Fitting a nanobody to a GreA/GreB family elongation factor

A protein surface built from strands and loops poses an awkward chemical problem. Its nonpolar side chains gain from being covered, while its polar and charged groups resist losing their water unless they are offered something in exchange. That was the problem here, on a GreA/GreB family elongation factor from Ramlibacter, possibly a single domain of the protein.

The target had this sequence: MQSFVPRPPGRIVTQTDYVHLTRLLREGGPELPGASEVELALREGVLLASSSVAPGVVTMGAQVFLVGDADEPPTQVTLVYPQDADSASGRISVLSPLGAGLFGLSVGETASWRAFGRVHSARIVSVLAKHANARGVAP

The binder, a nanobody of 112 residues, began as: EVQLVESGGGLVQAGGSLRLSCVASGITISNHLMAWYRQPPGNERDWVATIFLDLIYYADSVKGRFTVSRDNAKNTLYLQMNSLEPEDTATYYCWDQFADIWGQGTLVTVSS

Modelled complex:
Amino acid sequence: MQSFVPRPPGRIVTQTDYVHLTRLLREGGPELPGASEVELALREGVLLASSSVAPGVVTMGAQVFLVGDADEPPTQVTLVYPQDADSASGRISVLSPLGAGLFGLSVGETASWRAFGRVHSARIVSVLAKHANARGVAP
Amino acid sequence: EVQLVESGGGLVQAGGSLRLSCVASGITISNHLMAWYRQPPGNERDWVATIFLDLIYYADSVKGRFTVSRDNAKNTLYLQMNSLEPEDTATYYCWDQFADIWGQGTLVTVSS
Repeated sequence: MQSFVPRPPGRIVTQTDYVHLTRLLREGGPELPGASEVELALREGVLLASSSVAPGVVTMGAQVFLVGDADEPPTQVTLVYPQDADSASGRISVLSPLGAGLFGLSVGETASWRAFGRVHSARIVSVLAKHANARGVAP
Repeated sequence: EVQLVESGGGLVQAGGSLRLSCVASGITISNHLMAWYRQPPGNERDWVATIFLDLIYYADSVKGRFTVSRDNAKNTLYLQMNSLEPEDTATYYCWDQFADIWGQGTLVTVSS
């Protein structure tokens, strides 16, 4: 007897992102940082048509505003494919620890990632699509 | 050609107020994440406050005393500092995250 009490989705994935990230993982191989976390999100996440995804979901190309611990400055990042990464401009690879920790989460959720020997976390305060040089991920 | 210029610093007694300005030229800052930092003498630069659109965040040490605002028509960021304490003594800098540029700083000295 199965009883599925609705639970918050772990990750939300657009069909467009699913296709492109599946190709990326197949071509890039497992040596990329964050690859296993993204692969898990693609496998176990909630797959939606791009038109059905709420605006606050972190999709590819999204500009994400993050608030960390007390007295840490807020920051913004743009989630991009690895070939488009540029840390100086805040464009982070989806396969980086932070990028993989953000992908498919929503405003109000807390991302976690491991870097520099410790676990970091930040709350997602705002998500904006179509920032700057990143193409919007509009369906 | 892209420049941030702070002004409004000076000597003030404890409990007093100052308003700092950061005027941007060569870029439009209205949609940029902007921040105020301060560097106390002989110490590292500390985060004070951040503004992006209508979202504003403050370091705990300044909450309730400092207010950030932006005038997009004048391309200017402000820091209103009230109830100043000697530990607020520092050079204050504005920073534009998008351009990754800093102003030259303006010195605030709070006497006891």

I number residues sequentially along each chain, without an antibody numbering scheme. Every structure and every change in binding came from computation, and none was observed in an experiment. Each round made replacements in the best design so far, which I call the reference. The first reference was the starting nanobody, whose position on the target was uncertain.

Round one changed Thr50 to Phe and Phe52 to Tyr in the binder's second binding loop, CDR2, where neither had known contacts. Against the reference, this variant was predicted to be the weaker binder. Its placement was also uncertain, and the cost of the two replacements could not be separated.

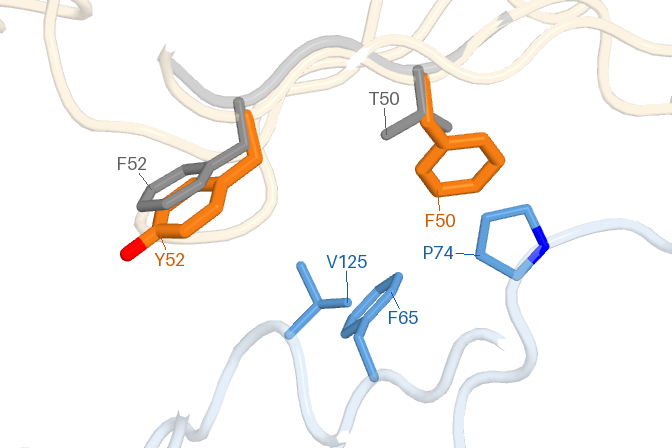
Thr50 to Phe and Phe52 to Tyr by target Phe65, Pro74 and Val125, with the old binder laid onto the new pose, old side chains gray, new ones orange and target residues blue. Throughout, dashed lines are the polar contacts of just the one model drawn; a bond that most other predictions lack is treated as absent in the text.

Round two stayed in CDR2 with Tyr57 to Ile, giving up an aromatic ring that had no established partner. With isoleucine swapped in, the nanobody ended up weaker in the prediction. No dependable binding geometry emerged to explain why.

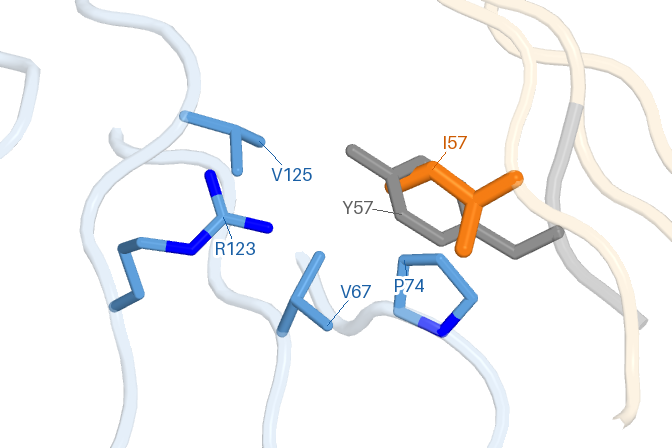
Tyr57 to Ile near target Val67, Pro74, Arg123 and Val125.

Round three moved to CDR1 and tried Leu33 to Phe, again without knowing what the old residue touched. Applied to the reference, the replacement was computed to be about neutral for binding. The larger side chain left the placement unresolved, and leucine stayed.

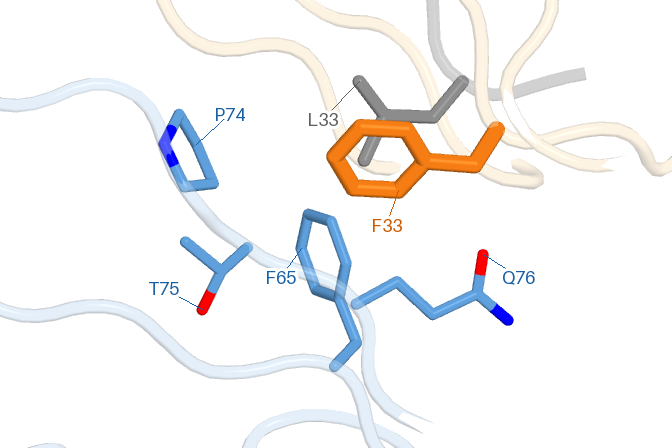
Leu33 to Phe near target Phe65, Pro74, Thr75 and Gln76.

Round four paired Gln97 to Asn with Ala99 to Glu in CDR3, where contacts were equally unknown. From what the model said, the pair likely diminished binding. One replacement shortened an amide side chain and the other added a negative charge, but there was no trustworthy interface on which to judge either.

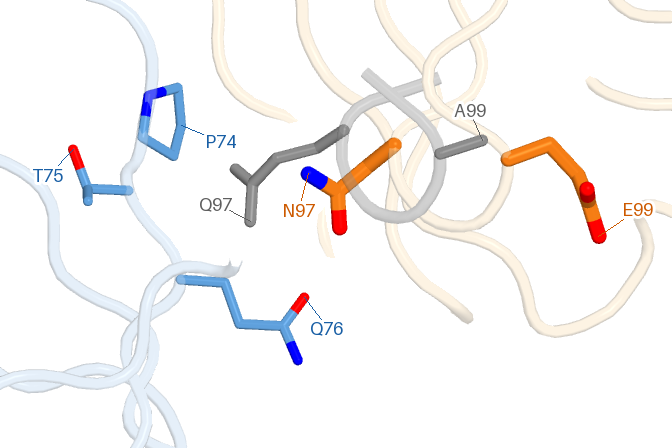
Gln97 to Asn and Ala99 to Glu, with target Pro74, Thr75 and Gln76.

Round five returned to the still unplaced CDR1 leucine with Leu33 to Gln. Compared with the reference, the variant was expected to bind more weakly. Since phenylalanine had been tolerated, this position may have preferred a nonpolar side chain, though I had no contacts to confirm it.

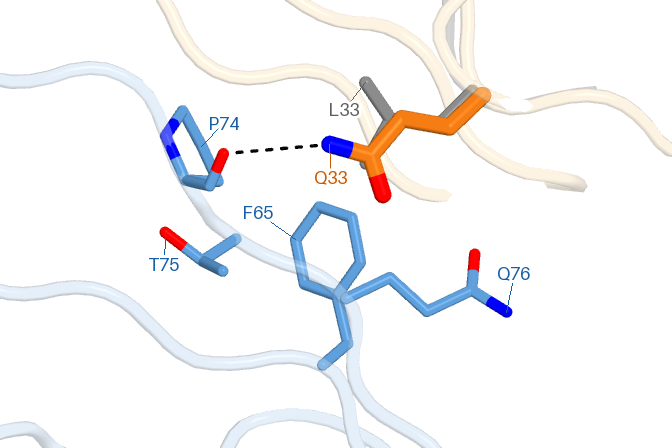
Leu33 to Gln near target Phe65, Pro74, Thr75 and Gln76.

Round six tried Leu55 to Val in CDR2, shortening a side chain with no assigned partner. With valine in place, the modelled binding ended up weaker. The nanobody remained without a clear site, so lost nonpolar reach was only a possible explanation.

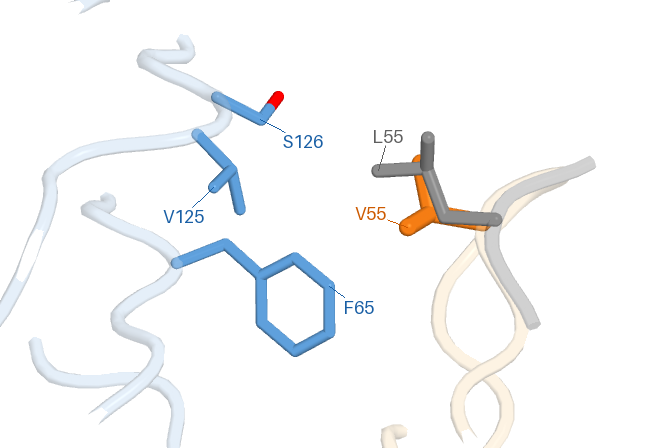
Leu55 to Val near target Phe65, Val125 and Ser126.

Round seven made Tyr57 to Thr, with the tyrosine's surroundings still unknown. This replacement disfavored predicted binding, and the placement stayed doubtful. Threonine retained a hydroxyl but, like isoleucine, lacked the ring, which suggested that tyrosine's size or shape mattered.

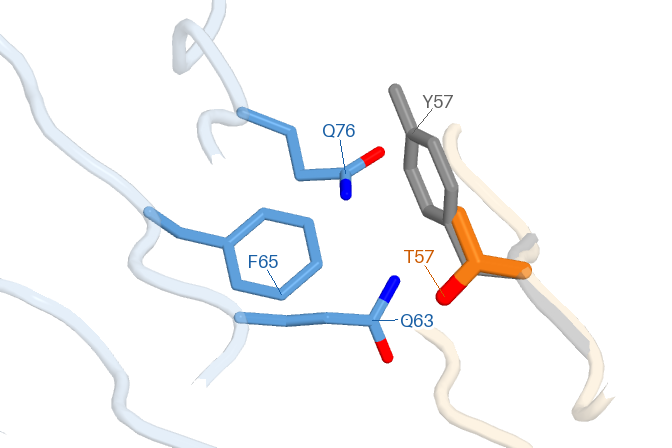
Tyr57 to Thr with target Gln63, Phe65 and Gln76, the old binder laid onto the new pose.

Round eight tested Phe52 to Val, removing another CDR2 ring whose contacts were undefined. According to the model, this likely reduced binding. Valine may have been too short, but no reliable structure supported that guess.

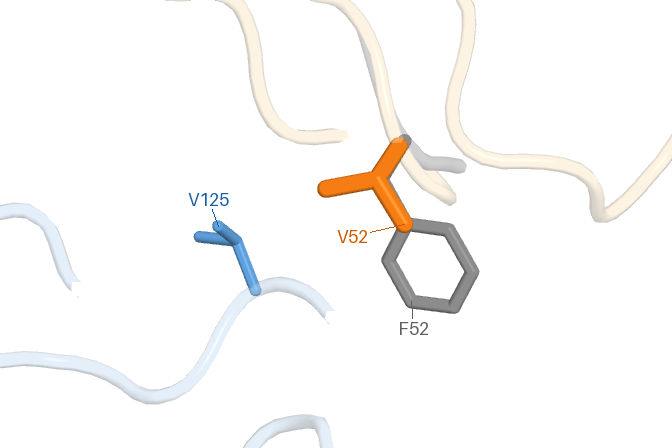
Phe52 to Val with target Val125, the old binder laid onto the new pose.

Round nine tried Leu55 to Phe, at a position that still had no known partner. Against the reference, this variant was predicted to be by far the stronger binder, and it became the new reference. The nanobody now took up a well-defined position, with its Phe55 against Phe65, Val125 and Ser126 on the target's strands. A broad ring probably covered this largely nonpolar patch in a way that leucine and valine could not.

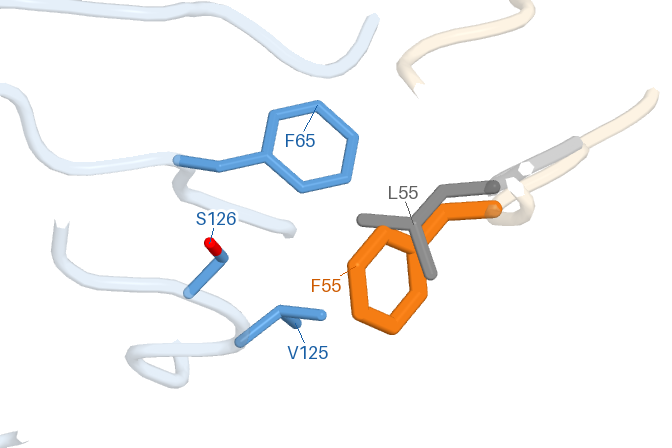
Leu55 to Phe beside target Phe65, Val125 and Ser126.

Round ten made Tyr57 to Phe. In the new reference, the binder's tyrosine rested against target Phe65, Val67 and Pro74. With phenylalanine swapped in, the nanobody ended up a weaker binder in the calculation. The ring still met the same three residues, so the hydroxyl seemed to contribute something that the contacts did not explain.

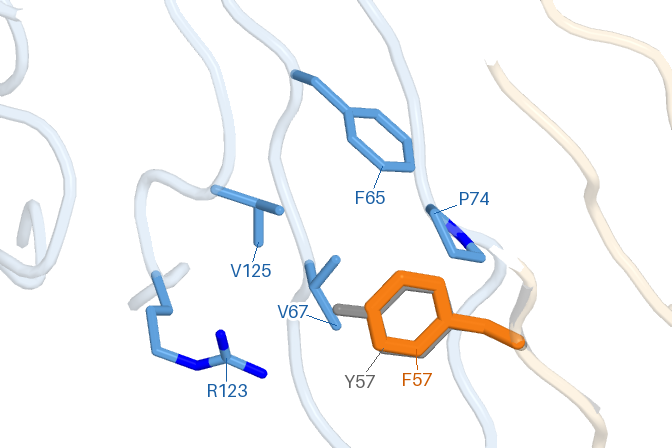
Tyr57 to Phe among target Phe65, Val67, Pro74, Arg123 and Val125.

Round eleven tried Tyr57 to Asn, putting a small amide where the ring had covered those three nonpolar residues. Applied to the reference, it strongly disfavored computed binding. The defined placement vanished, plausibly because asparagine was too short and too polar to cover that surface.

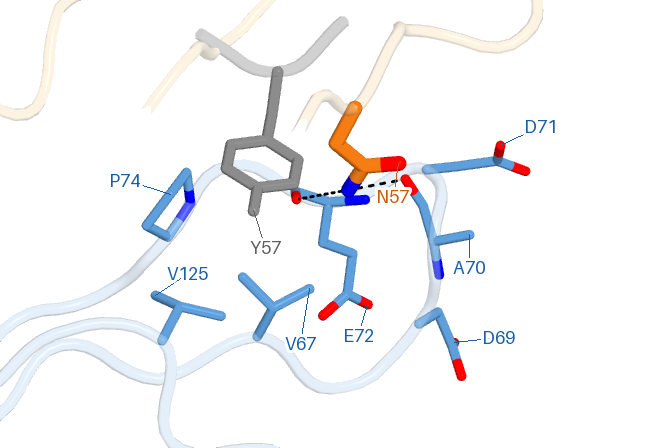
Tyr57 to Asn near target Val67, Pro74, Val125 and the stretch from Asp69 to Glu72.

Round twelve combined Phe55 to Tyr with Tyr57 to Glu, altering two binder rings that both touched target Phe65. The model indicated that the pair likely diminished binding greatly, and it could no longer place the nanobody reliably. Glutamate would have brought charge to a nonpolar patch near the target's acidic loop, but the added hydroxyl at position 55 might also have hurt.

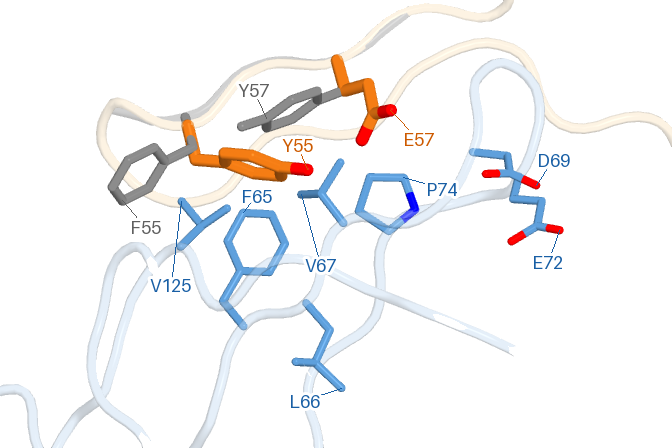
Phe55 to Tyr and Tyr57 to Glu near target Phe65, Val67, Asp69, Glu72, Pro74 and Val125, the variant laid onto the earlier design's pose.

Round thirteen made Thr50 to Ser in CDR2, where the threonine lay against target Pro74. Relative to the reference, the variant was predicted to be a much weaker binder, and its position became uncertain. Serine lacks only a methyl group, so I inferred that a close fit against the proline mattered.

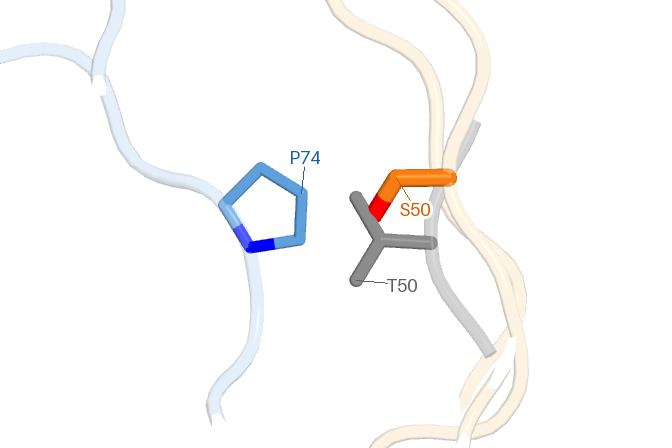
Thr50 to Ser beside target Pro74.

Round fourteen tried Asp100 to Asn in CDR3, where the aspartate only grazed Ala88 in a target helix. With asparagine, the nanobody ended up a stronger binder in the model, and the replacement joined Phe55 in the reference. The contact remained just as marginal and did not explain the gain. Shedding a negative charge at the rim may have helped.

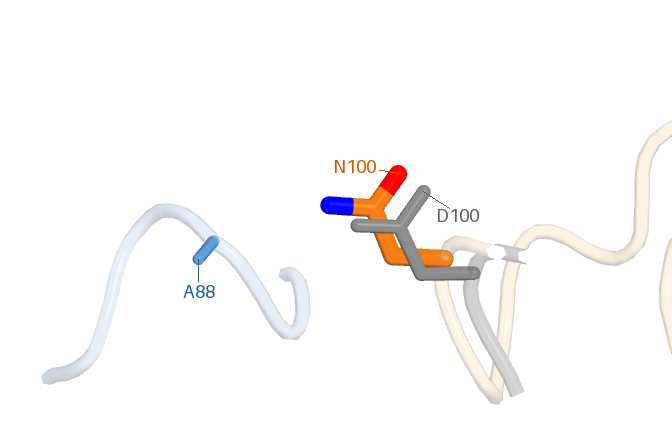
Asp100 to Asn near target Ala88.

Round fifteen paired Phe52 to Leu with Leu53 to Tyr in CDR2. The phenylalanine touched target Phe65 and Gln76, while the leucine had no persistent partner. Together the replacements favored predicted binding, and both entered the reference. The binder's Leu52 kept Phe65 but let go of Gln76, and its Tyr53 reached target Leu128. Extending the nonpolar contact was a plausible benefit, although neither replacement was tested alone.

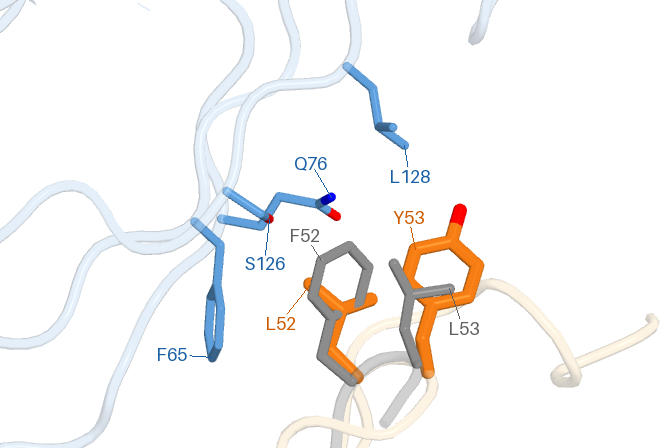
Phe52 to Leu and Leu53 to Tyr with target Phe65, Gln76, Ser126 and Leu128.

Round sixteen made Gln97 to Leu in CDR3. This glutamine lay against target Gln76 and formed hydrogen bonds to its backbone and to Thr75. From what the model said, the replacement likely weakened binding severely, and the placement dissolved. Leucine offers similar bulk but no side-chain hydrogen bonds, so it probably left those polar groups unsatisfied.

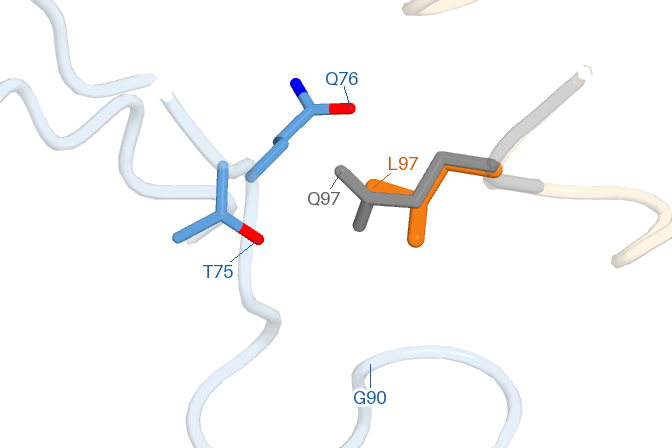
Gln97 to Leu near target Thr75, Gln76 and Gly90, the variant laid onto the earlier design's pose.

Round seventeen combined Leu33 to Val with Gln97 to Thr. The leucine touched target Phe65, Thr75 and Gln76, and the glutamine bonded to the last two. Against the reference, the variant was expected to bind far more weakly, and it had no settled position. Both new side chains were shorter and might have fallen short of the strand, though I could not divide the blame.

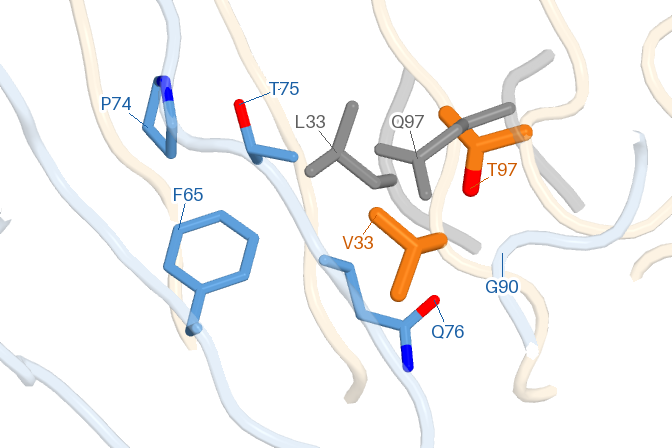
Leu33 to Val and Gln97 to Thr with target Phe65, Pro74, Thr75, Gln76 and Gly90.

Round eighteen paired Leu33 to Tyr with Phe55 to Ile. Both old residues touched target Phe65, with the leucine also meeting Thr75 and Gln76, and the phenylalanine Val125 and Ser126. With these swapped in, predicted binding ended up far weaker and the placement was lost. Removing the ring at position 55 fitted the earlier results with leucine and valine, but Tyr33 could also have contributed.

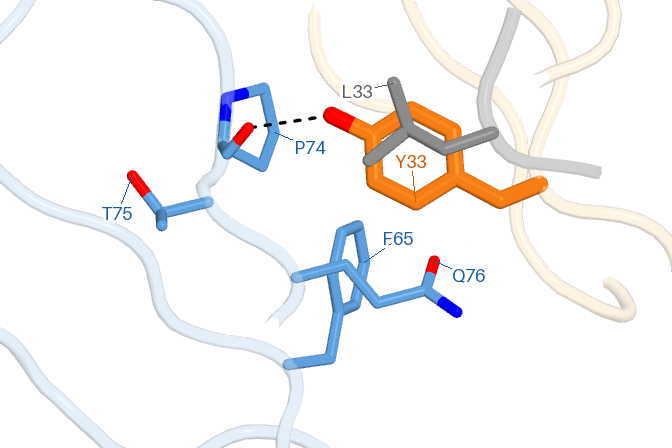
Leu33 to Tyr near target Phe65, Pro74, Thr75 and Gln76.

The best design overall was therefore the one from round fifteen, carrying Phe52 to Leu, Leu53 to Tyr, Leu55 to Phe and Asp100 to Asn. It had a confidently modelled interface and was predicted to bind far better than the starting nanobody.

Its sequence was: EVQLVESGGGLVQAGGSLRLSCVASGITISNHLMAWYRQPPGNERDWVATILYDFIYYADSVKGRFTVSRDNAKNTLYLQMNSLEPEDTATYYCWDQFANIWGQGTLVTVSS

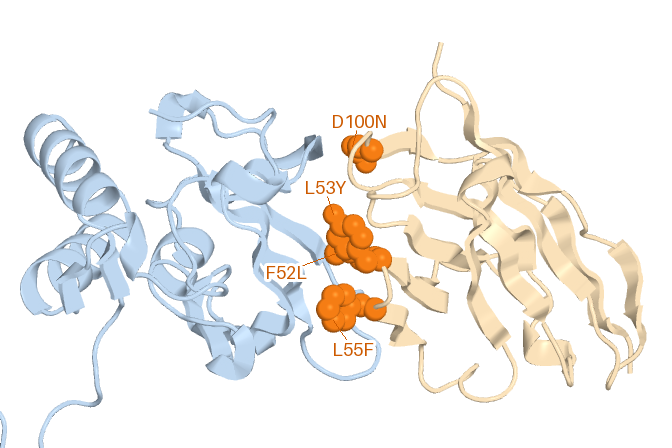
The final complex, with the target pale blue, the binder pale orange and side chains that differ from the start as orange spheres.

So what did this target want? The predictions favored nonpolar cover around its Phe65, supplied by the binder's Leu33, Leu52, Phe55 and Tyr57. Position 55 did best with phenylalanine, reaching target Val125 and Ser126, and position 57 with tyrosine, over target Val67 and Pro74. Leu52 and Tyr53 were favored as a pair, extending the cover to target Leu128. The model also preferred threonine at binder position 50 against the proline, glutamine at 97 for hydrogen bonds to target Thr75 and Gln76, and asparagine over aspartate at 100.

Two framework residues completed the interface but were never varied. The binder's Trp47 lay along the target loop from Asp71 to Pro74, and its Asp60 made a backbone hydrogen bond to Asp71 despite their like charges. What the predictions argued against was shortening the side chains at binder positions 50, 55 and 57, putting a polar one at 33, or giving up the long amide at 97.